Substitutions in a minibinder against Bacillus subtilis YqjB

The binder covers a surface made mostly of loops on the catalytic domain of YqjB, a putative L,D-transpeptidase from Bacillus subtilis. Lysines and arginines share this patch with aromatic and aliphatic side chains. Every structure and binding outcome here is computed, and none has been measured.

Target sequence: PYVIVNKRTNELAVILDNKVEGVYSVATGKTDDLTPEGEFSVTVKAENPYYRKKNIEGGSPDNPLGARWIGFDAKGTDGRIYGIHGTNREESVGKFVSNGCIRMHNDEVVHLFQTIPVGTRVLIT

Starting binder, 79 residues: MSELEEFLERLIEILLENFGEEDREFLERLRRIRDPRIIEAFREIYRLFVEDKNFIFGPEELDEDDVEVMERFFRVVRQ

At the start, a binder loop running through Asn54 to Glu61 lies across target Tyr51, Arg52, Lys53, Trp69, Arg80 and Arg103. Helix 4 of the binder rests on the target loop from Lys75 to Tyr82. Substitutions always refer to the binder, and each variant is built on and compared with the parent, the best design so far.

E61V and V67S vs. the parent: probably weaker in predicted binding. In the parent, binder Glu61 hydrogen-bonds to target Tyr51 and lies against it and Lys53, while binder Val67 only grazes target Ile81 and Tyr82. The variant cannot be placed reliably, so one can only infer that a short, branched valine reaches the tyrosine poorly. The parent stays.

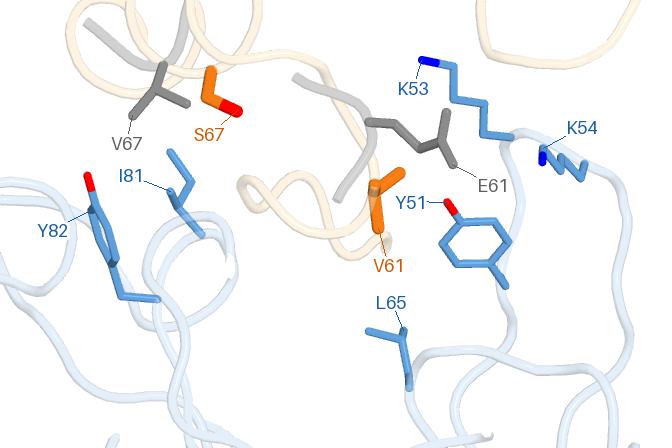
E61V and V67S near target Tyr51, Lys53, Ile81 and Tyr82, with old side chains gray, new ones orange and target residues blue. Here and below, any dashes link polar atoms that lie close in one sampled model; the text goes by what most predictions agree on, which may be fewer bonds.

Combining E22D, I56Y, M70D and F74N weakens predicted binding to the target. The parent sets binder Ile56 on target Trp69, and binder Met70 and Phe74 on target Ile81. No dependable pose emerges. Making the helix 4 pair polar plausibly strips the isoleucine of its hydrophobic cover, and the set is dropped.

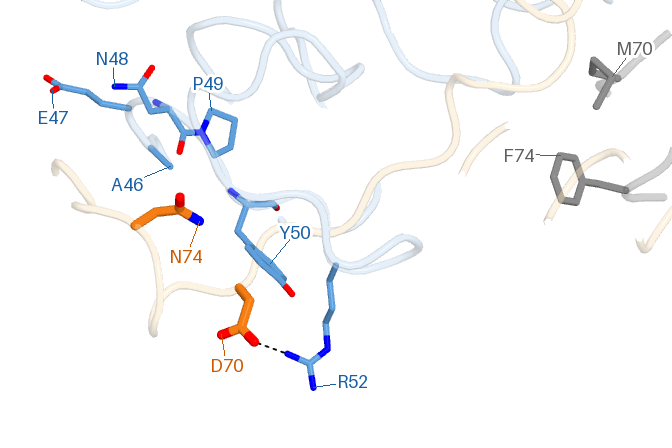
F74N and M70D, with the old binder laid onto the new pose and target Ala46 through Tyr50 and Arg52 drawn.

Here K53P with E61F raises predicted binding sharply. Binder Phe61 gives up the hydrogen bond to target Tyr51 but keeps the packing on Tyr51 and Lys53 and adds Leu65, suggesting that a ring suits this largely nonpolar spot. Binder position 53 shifts from brushing target Arg52 to brushing Val44 through Ala46 and Arg80, and proline may stiffen the loop. Binder Phe49 now leans on target Arg80, and binder Asp52 forms a salt bridge with target Arg52. The credit cannot be divided, and both substitutions go forward.

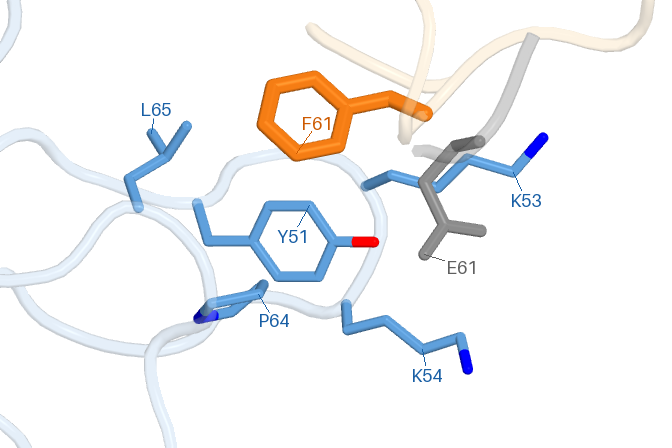
E61F among target Tyr51, Lys53, Pro64 and Leu65.

Per the model, binding after F49Y, P59I, F74Q and R78Y probably moves downward relative to the parent. Binder Ile59 gains a backbone hydrogen bond with target Ile81. However, binder Tyr49 and Gln74 both let go of target Arg80, and binder Tyr78 lacks the arginine's bonds to the backbone of target Gly76 and Thr77. These losses may outweigh the gain, and the parent stands.

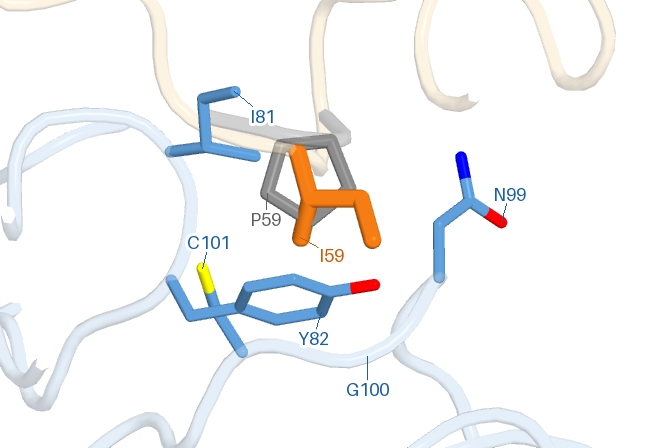
P59I beside target Ile81, Tyr82 and Asn99 through Cys101.

Flagging E21P, P59V, E60D and D63E — predicted tighter than the parent. Unlike proline, binder Val59 has a backbone NH, and it pairs with the backbone of target Ile81. Binder Asp60 keeps the salt bridge to target Arg103 and extends its hydrogen bonding from the backbone of Asn99 to Gly100 and Cys101, so the shorter acid appears to fit this target loop better. Binder positions 21 and 63 make no lasting contact before or after. All four enter the new parent.

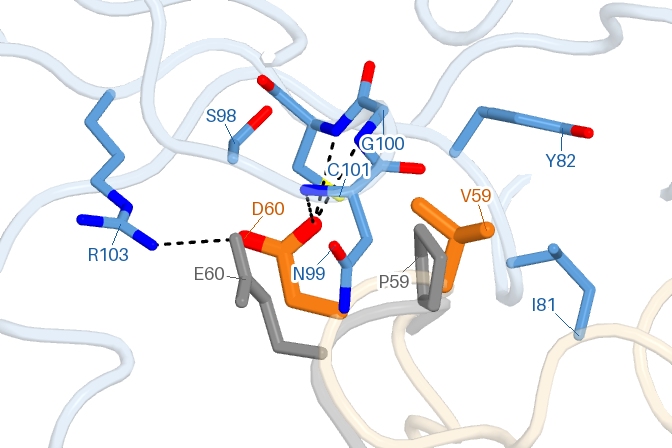
E60D and P59V with target Ile81, Tyr82, Ser98 through Cys101, and Arg103.

The F61Y, F74S variant is predicted to be a much weaker binder than the parent. Binder Tyr61 keeps the ring's packing, trading a backbone bond to target Lys53 for a bond to the Pro64 backbone. Binder Ser74 hydrogen-bonds to target Asp78 but no longer covers Arg80 or Ile81. That lost cover seems the likelier cause, though it is not isolated. Neither is kept.

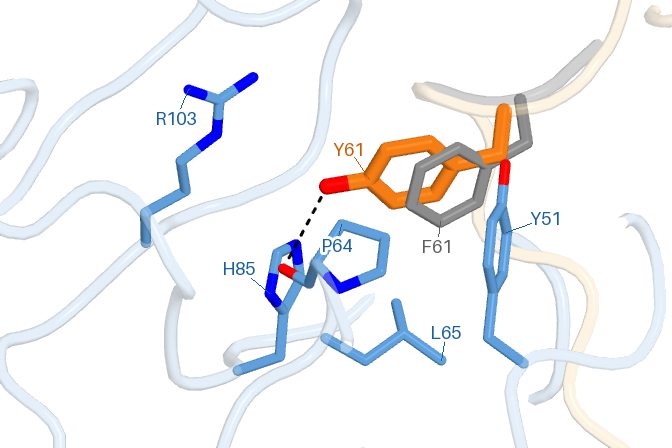
F61Y next to target Tyr51, Pro64 and Leu65.

E17A, G58D, D60E and F74L vs. the parent: far weaker, as computed. The set removes the salt bridge from binder Glu17 to target Lys53, adds charge where binder Gly58 pairs with the backbone of target Arg80, lengthens the acid facing target Arg103 and removes the ring over Ile81. The resulting pose is too uncertain to apportion blame, and the variant is discarded.

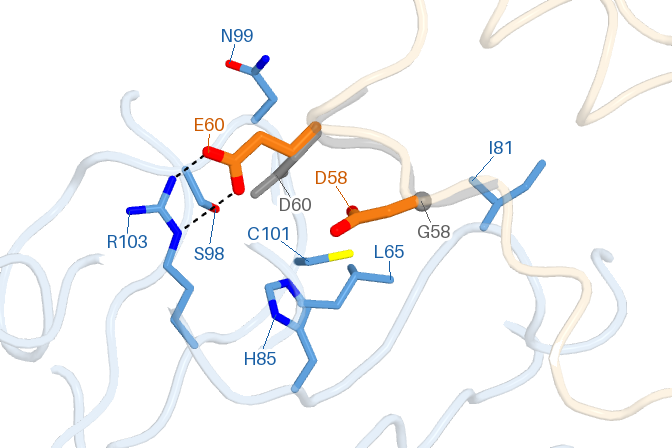
D60E and G58D with target Leu65, Ile81, His85, Asn99 and Arg103.

Introducing N18W, F49E, V50D and F55Q greatly weakens modelled binding to the target. In the parent, binder Phe49, Val50 and Phe55 all hydrogen-bond through their backbones to target Arg80, and the rings rest on target Arg80 and Arg52. Acids might seem natural partners for arginine, yet this variant finds no convincing placement, perhaps because the ring packing is gone. The parent is retained.

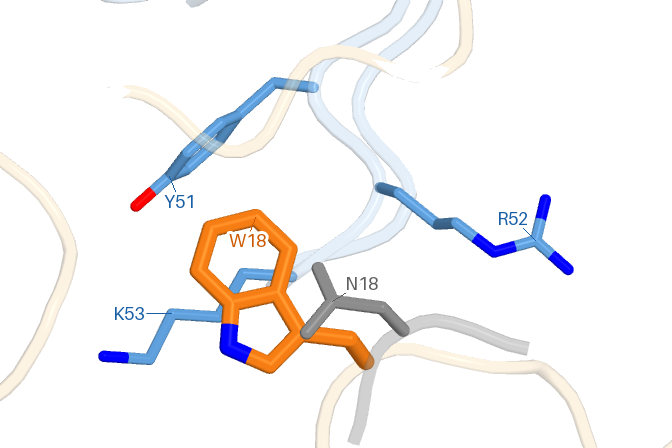
N18W near target Tyr51, Arg52 and Lys53.

Here the set P53A, N54V, D60L and E71D lowers predicted binding steeply. Binder Asn54 had bonded to the backbone of target Asn48 and Tyr50, and binder Asp60 to target Arg103 and the Asn99 loop. Valine and leucine side chains can make none of these bonds, a reasonable explanation although the new pose is unreliable. Nothing carries forward.

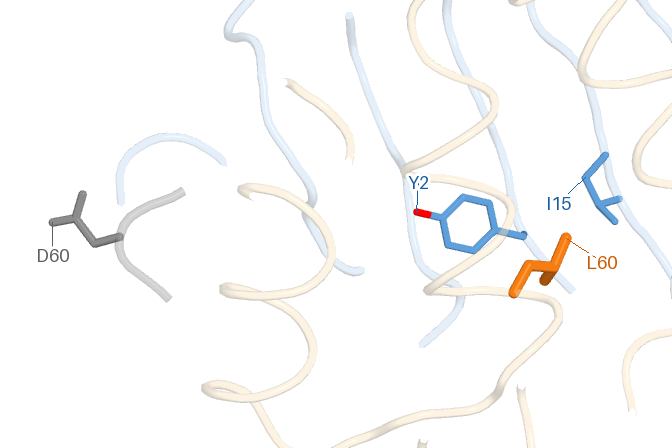
D60L, with the old binder laid onto the new pose and target Tyr2 and Ile15 drawn.

Per the model, F49I with F55Y probably shifts binding downward from the parent. Both binder positions keep their contacts, Ile49 with target Arg80 and Tyr55 with target Arg52 and Arg80. Elsewhere, binder Tyr46 leaves target Asp78 while binder Glu22 gains a salt bridge to target Arg52. The contacts offer no clear explanation, and the parent stays.

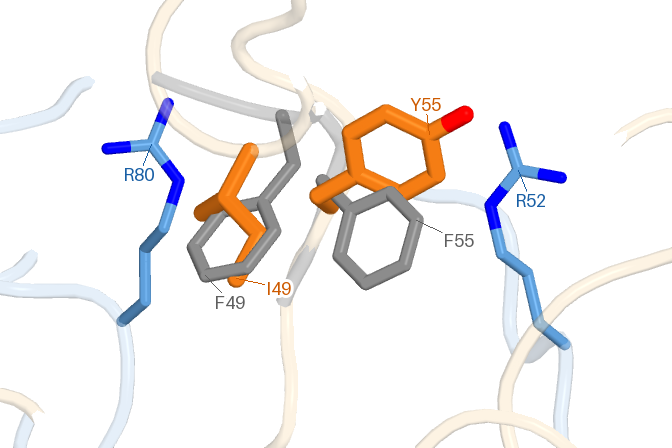
F55Y and F49I against target Arg52 and Arg80.

Flagging N54M, D60T, E71Q and F74Q — expected to be far looser than the parent. The binder loses the amide that bonded to the backbone of target Asn48 and Tyr50, the charge that met Arg103 and the ring that covered Ile81. Any of these could matter, and there is no trustworthy pose to tell them apart. The set is dropped.

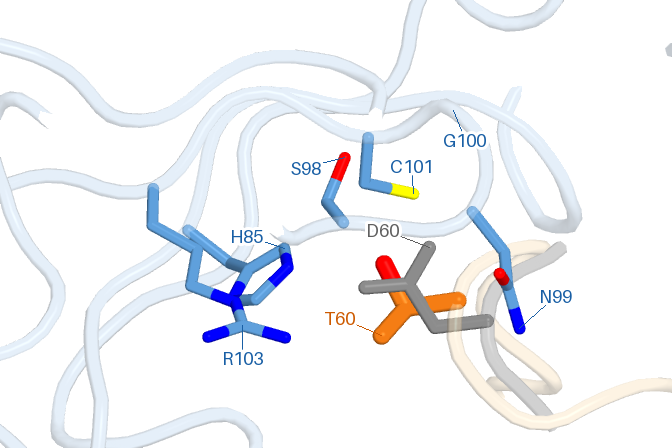
D60T with target His85, Ser98 through Cys101, and Arg103.

The N18Q, D52E, G58M, R75Q variant is computed to bind far more weakly than the parent. Binder Glu52 loses the aspartate's salt bridge to target Arg52 and its backbone bond to Arg80. Binder Met58 adds packing on target Leu65, Trp69 and His85, but that does not rescue the set, and it may strain a loop shaped around glycine. The parent holds.

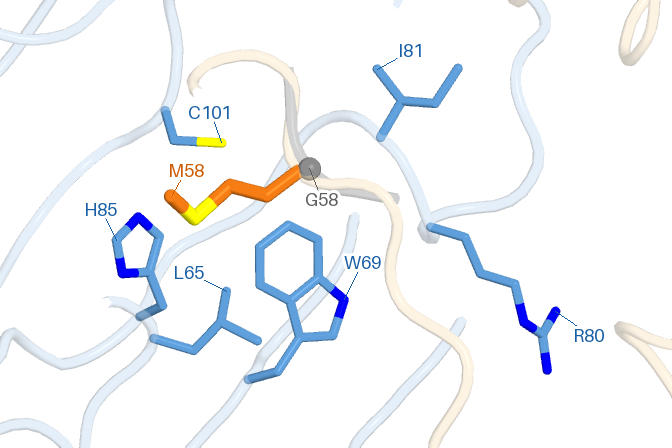
G58M among target Leu65, Trp69, Arg80 and His85.

L8Y and F55Y vs. the parent: about equivalent in predicted binding. Binder position 8 stays off the interface, and binder Tyr55 meets target Arg52 and Arg80 as phenylalanine did. Binder Tyr46 again parts from target Asp78, so that contact looks dispensable. The result hints that F49I lay behind the earlier probable dip. Neither substitution is adopted.

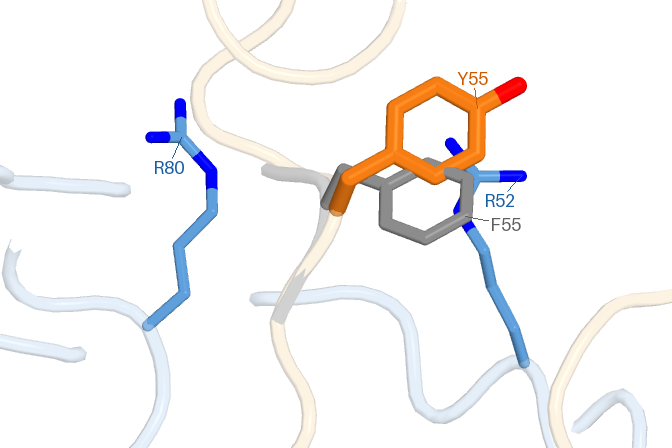
F55Y beside target Arg52 and Arg80.

Combining L16F, F19M, D23N and I39L strengthens predicted binding to the target. None of these positions held a steady contact before, and now only binder Met19 grazes target Arg52. Binder Glu22 gains target Arg52 and binder Ile56 gains target Leu65, but both contacts also arose in variants that did not improve. The benefit may instead come from packing within the binder. This becomes the parent.

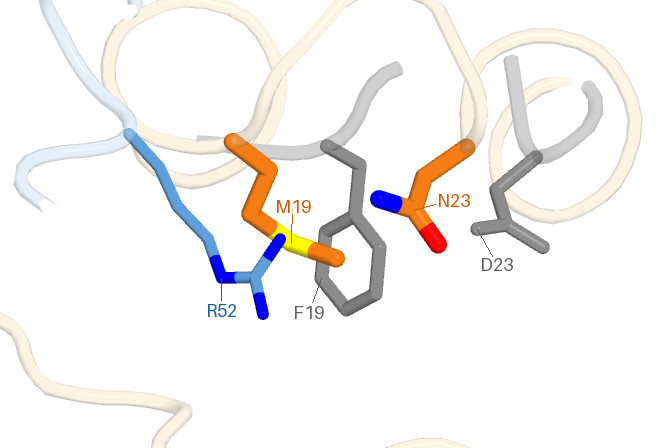
F19M and D23N with target Arg52.

Here the set V50Y, D60E, F61W and R75H lowers modelled binding by a wide margin. Binder Glu60 still pairs with target Arg103 but loses the backbone of Gly100 and Cys101, suggesting that charge alone is not enough. Binder Trp61, although larger, no longer touches target Leu65, and binder His75 only skims target Lys75 and Gly76. All four are set aside.

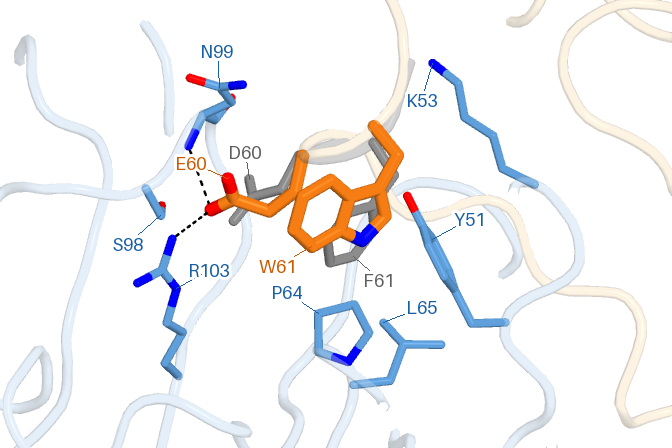
D60E and F61W with target Tyr51, Pro64, Leu65, Asn99 and Arg103.

Per the model, binding after F49I and F55Y, now made on the newer parent, moves neither up nor down to any clear degree. The contacts with target Arg80 and Arg52 persist, and nothing shifts elsewhere. Any cost of this pair thus seems to depend on the surrounding sequence. The parent is unchanged.

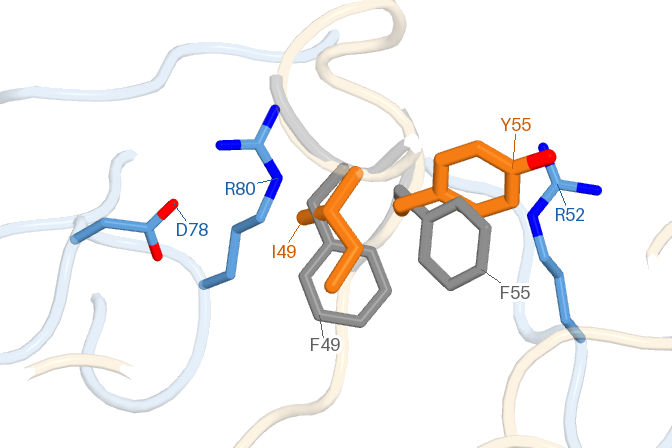
F55Y and F49I near target Arg52, Asp78 and Arg80.

Flagging Y46H, V50D, P53Y and D60Q — modelled as much looser than the parent. Binder Gln60 hydrogen-bonds to target His85 and Arg103, but the salt bridge and the bonds to the backbone of Asn99 through Cys101 disappear. That is a plausible main cost, evidently not offset by binder His46 bonding to target Asp78 or binder Tyr53 resting on target Ala46. The variant is not kept.

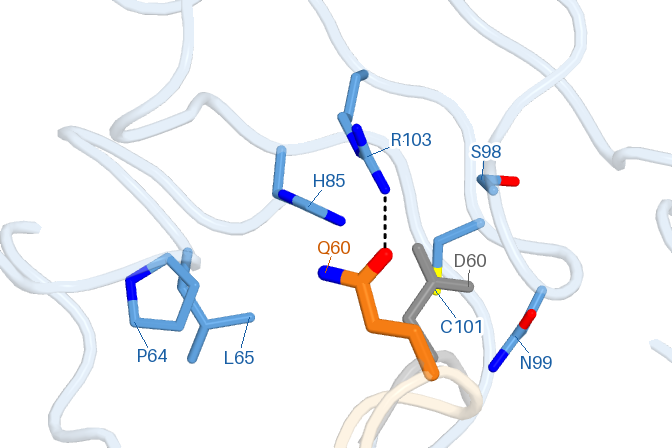
D60Q among target His85, Ser98, Asn99, Cys101 and Arg103.

The I14V, I33S variant is a weaker binder than the parent in the prediction. Neither position contacts the target steadily before or after, yet binder Arg75 loses its bond to the backbone of target Lys75, and binder Arg78 shifts its packing from target Thr77 and Asp78 to Gly76. Trimming the isoleucines may loosen the fold that positions helix 4. The parent stays.

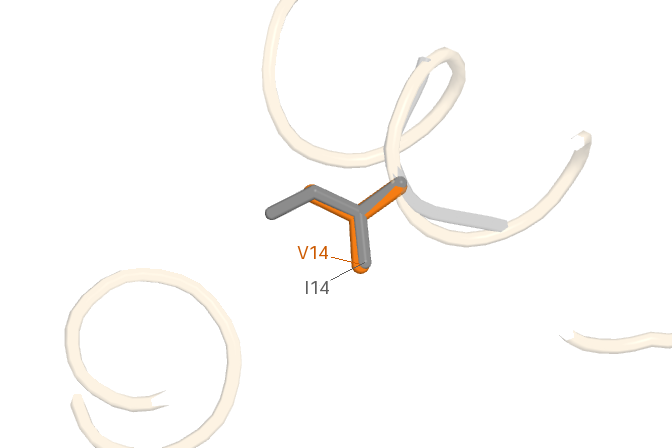
I14V, with no target residue close enough to be drawn.

The best design overall carries L16F, F19M, E21P, D23N, I39L, K53P, P59V, E60D, E61F and D63E. It is predicted to bind far better than the start, with moderate confidence in the modelled interface.

Final sequence: MSELEEFLERLIEILFENMGPENREFLERLRRIRDPRILEAFREIYRLFVEDPNFIFGVDFLEEDDVEVMERFFRVVRQ

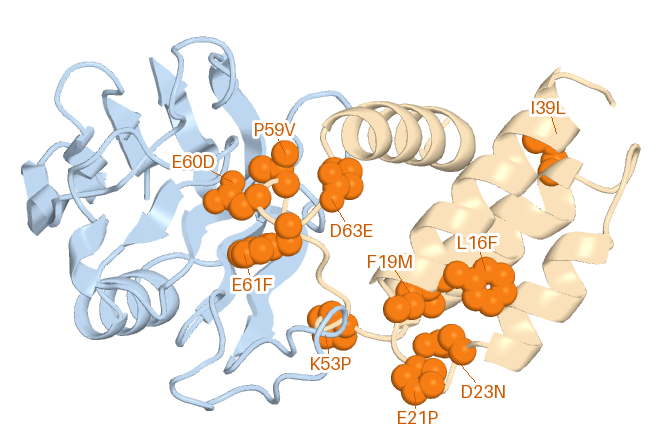
The whole final complex, with the target pale blue, the binder pale orange and side chains that differ from the start as orange spheres.

The predictions favor a binder whose residues 57 to 59 pair backbone to backbone with target Arg80 and Ile81, with glycine at 58 and valine at 59. They favor aspartate at binder position 60, reaching both target Arg103 and the Asn99 to Cys101 backbone, and phenylalanine at 61 against target Tyr51, Pro64 and Leu65. Binder Asp52 and Asn54, flanking Pro53, supply polar contacts to target Arg52 and Tyr50. A hydrophobic side chain at binder position 49 and an aromatic one at 55 lie along target Arg80 and Arg52. On helix 4, binder Met70 and Phe74 cover target Ile81, while binder Arg75 and Arg78 bond to the neighboring target backbone.

Because the substitutions came in groups, these preferences remain inferences. Every variant that replaces binder Asp60, Phe61, Gly58 or Phe74 is predicted to fare worse or probably worse. The predictions also discourage acids at binder positions 49 and 50, nonpolar replacements for Asn54, and trimming Ile14 and Ile33 together, even though those two lie off the interface.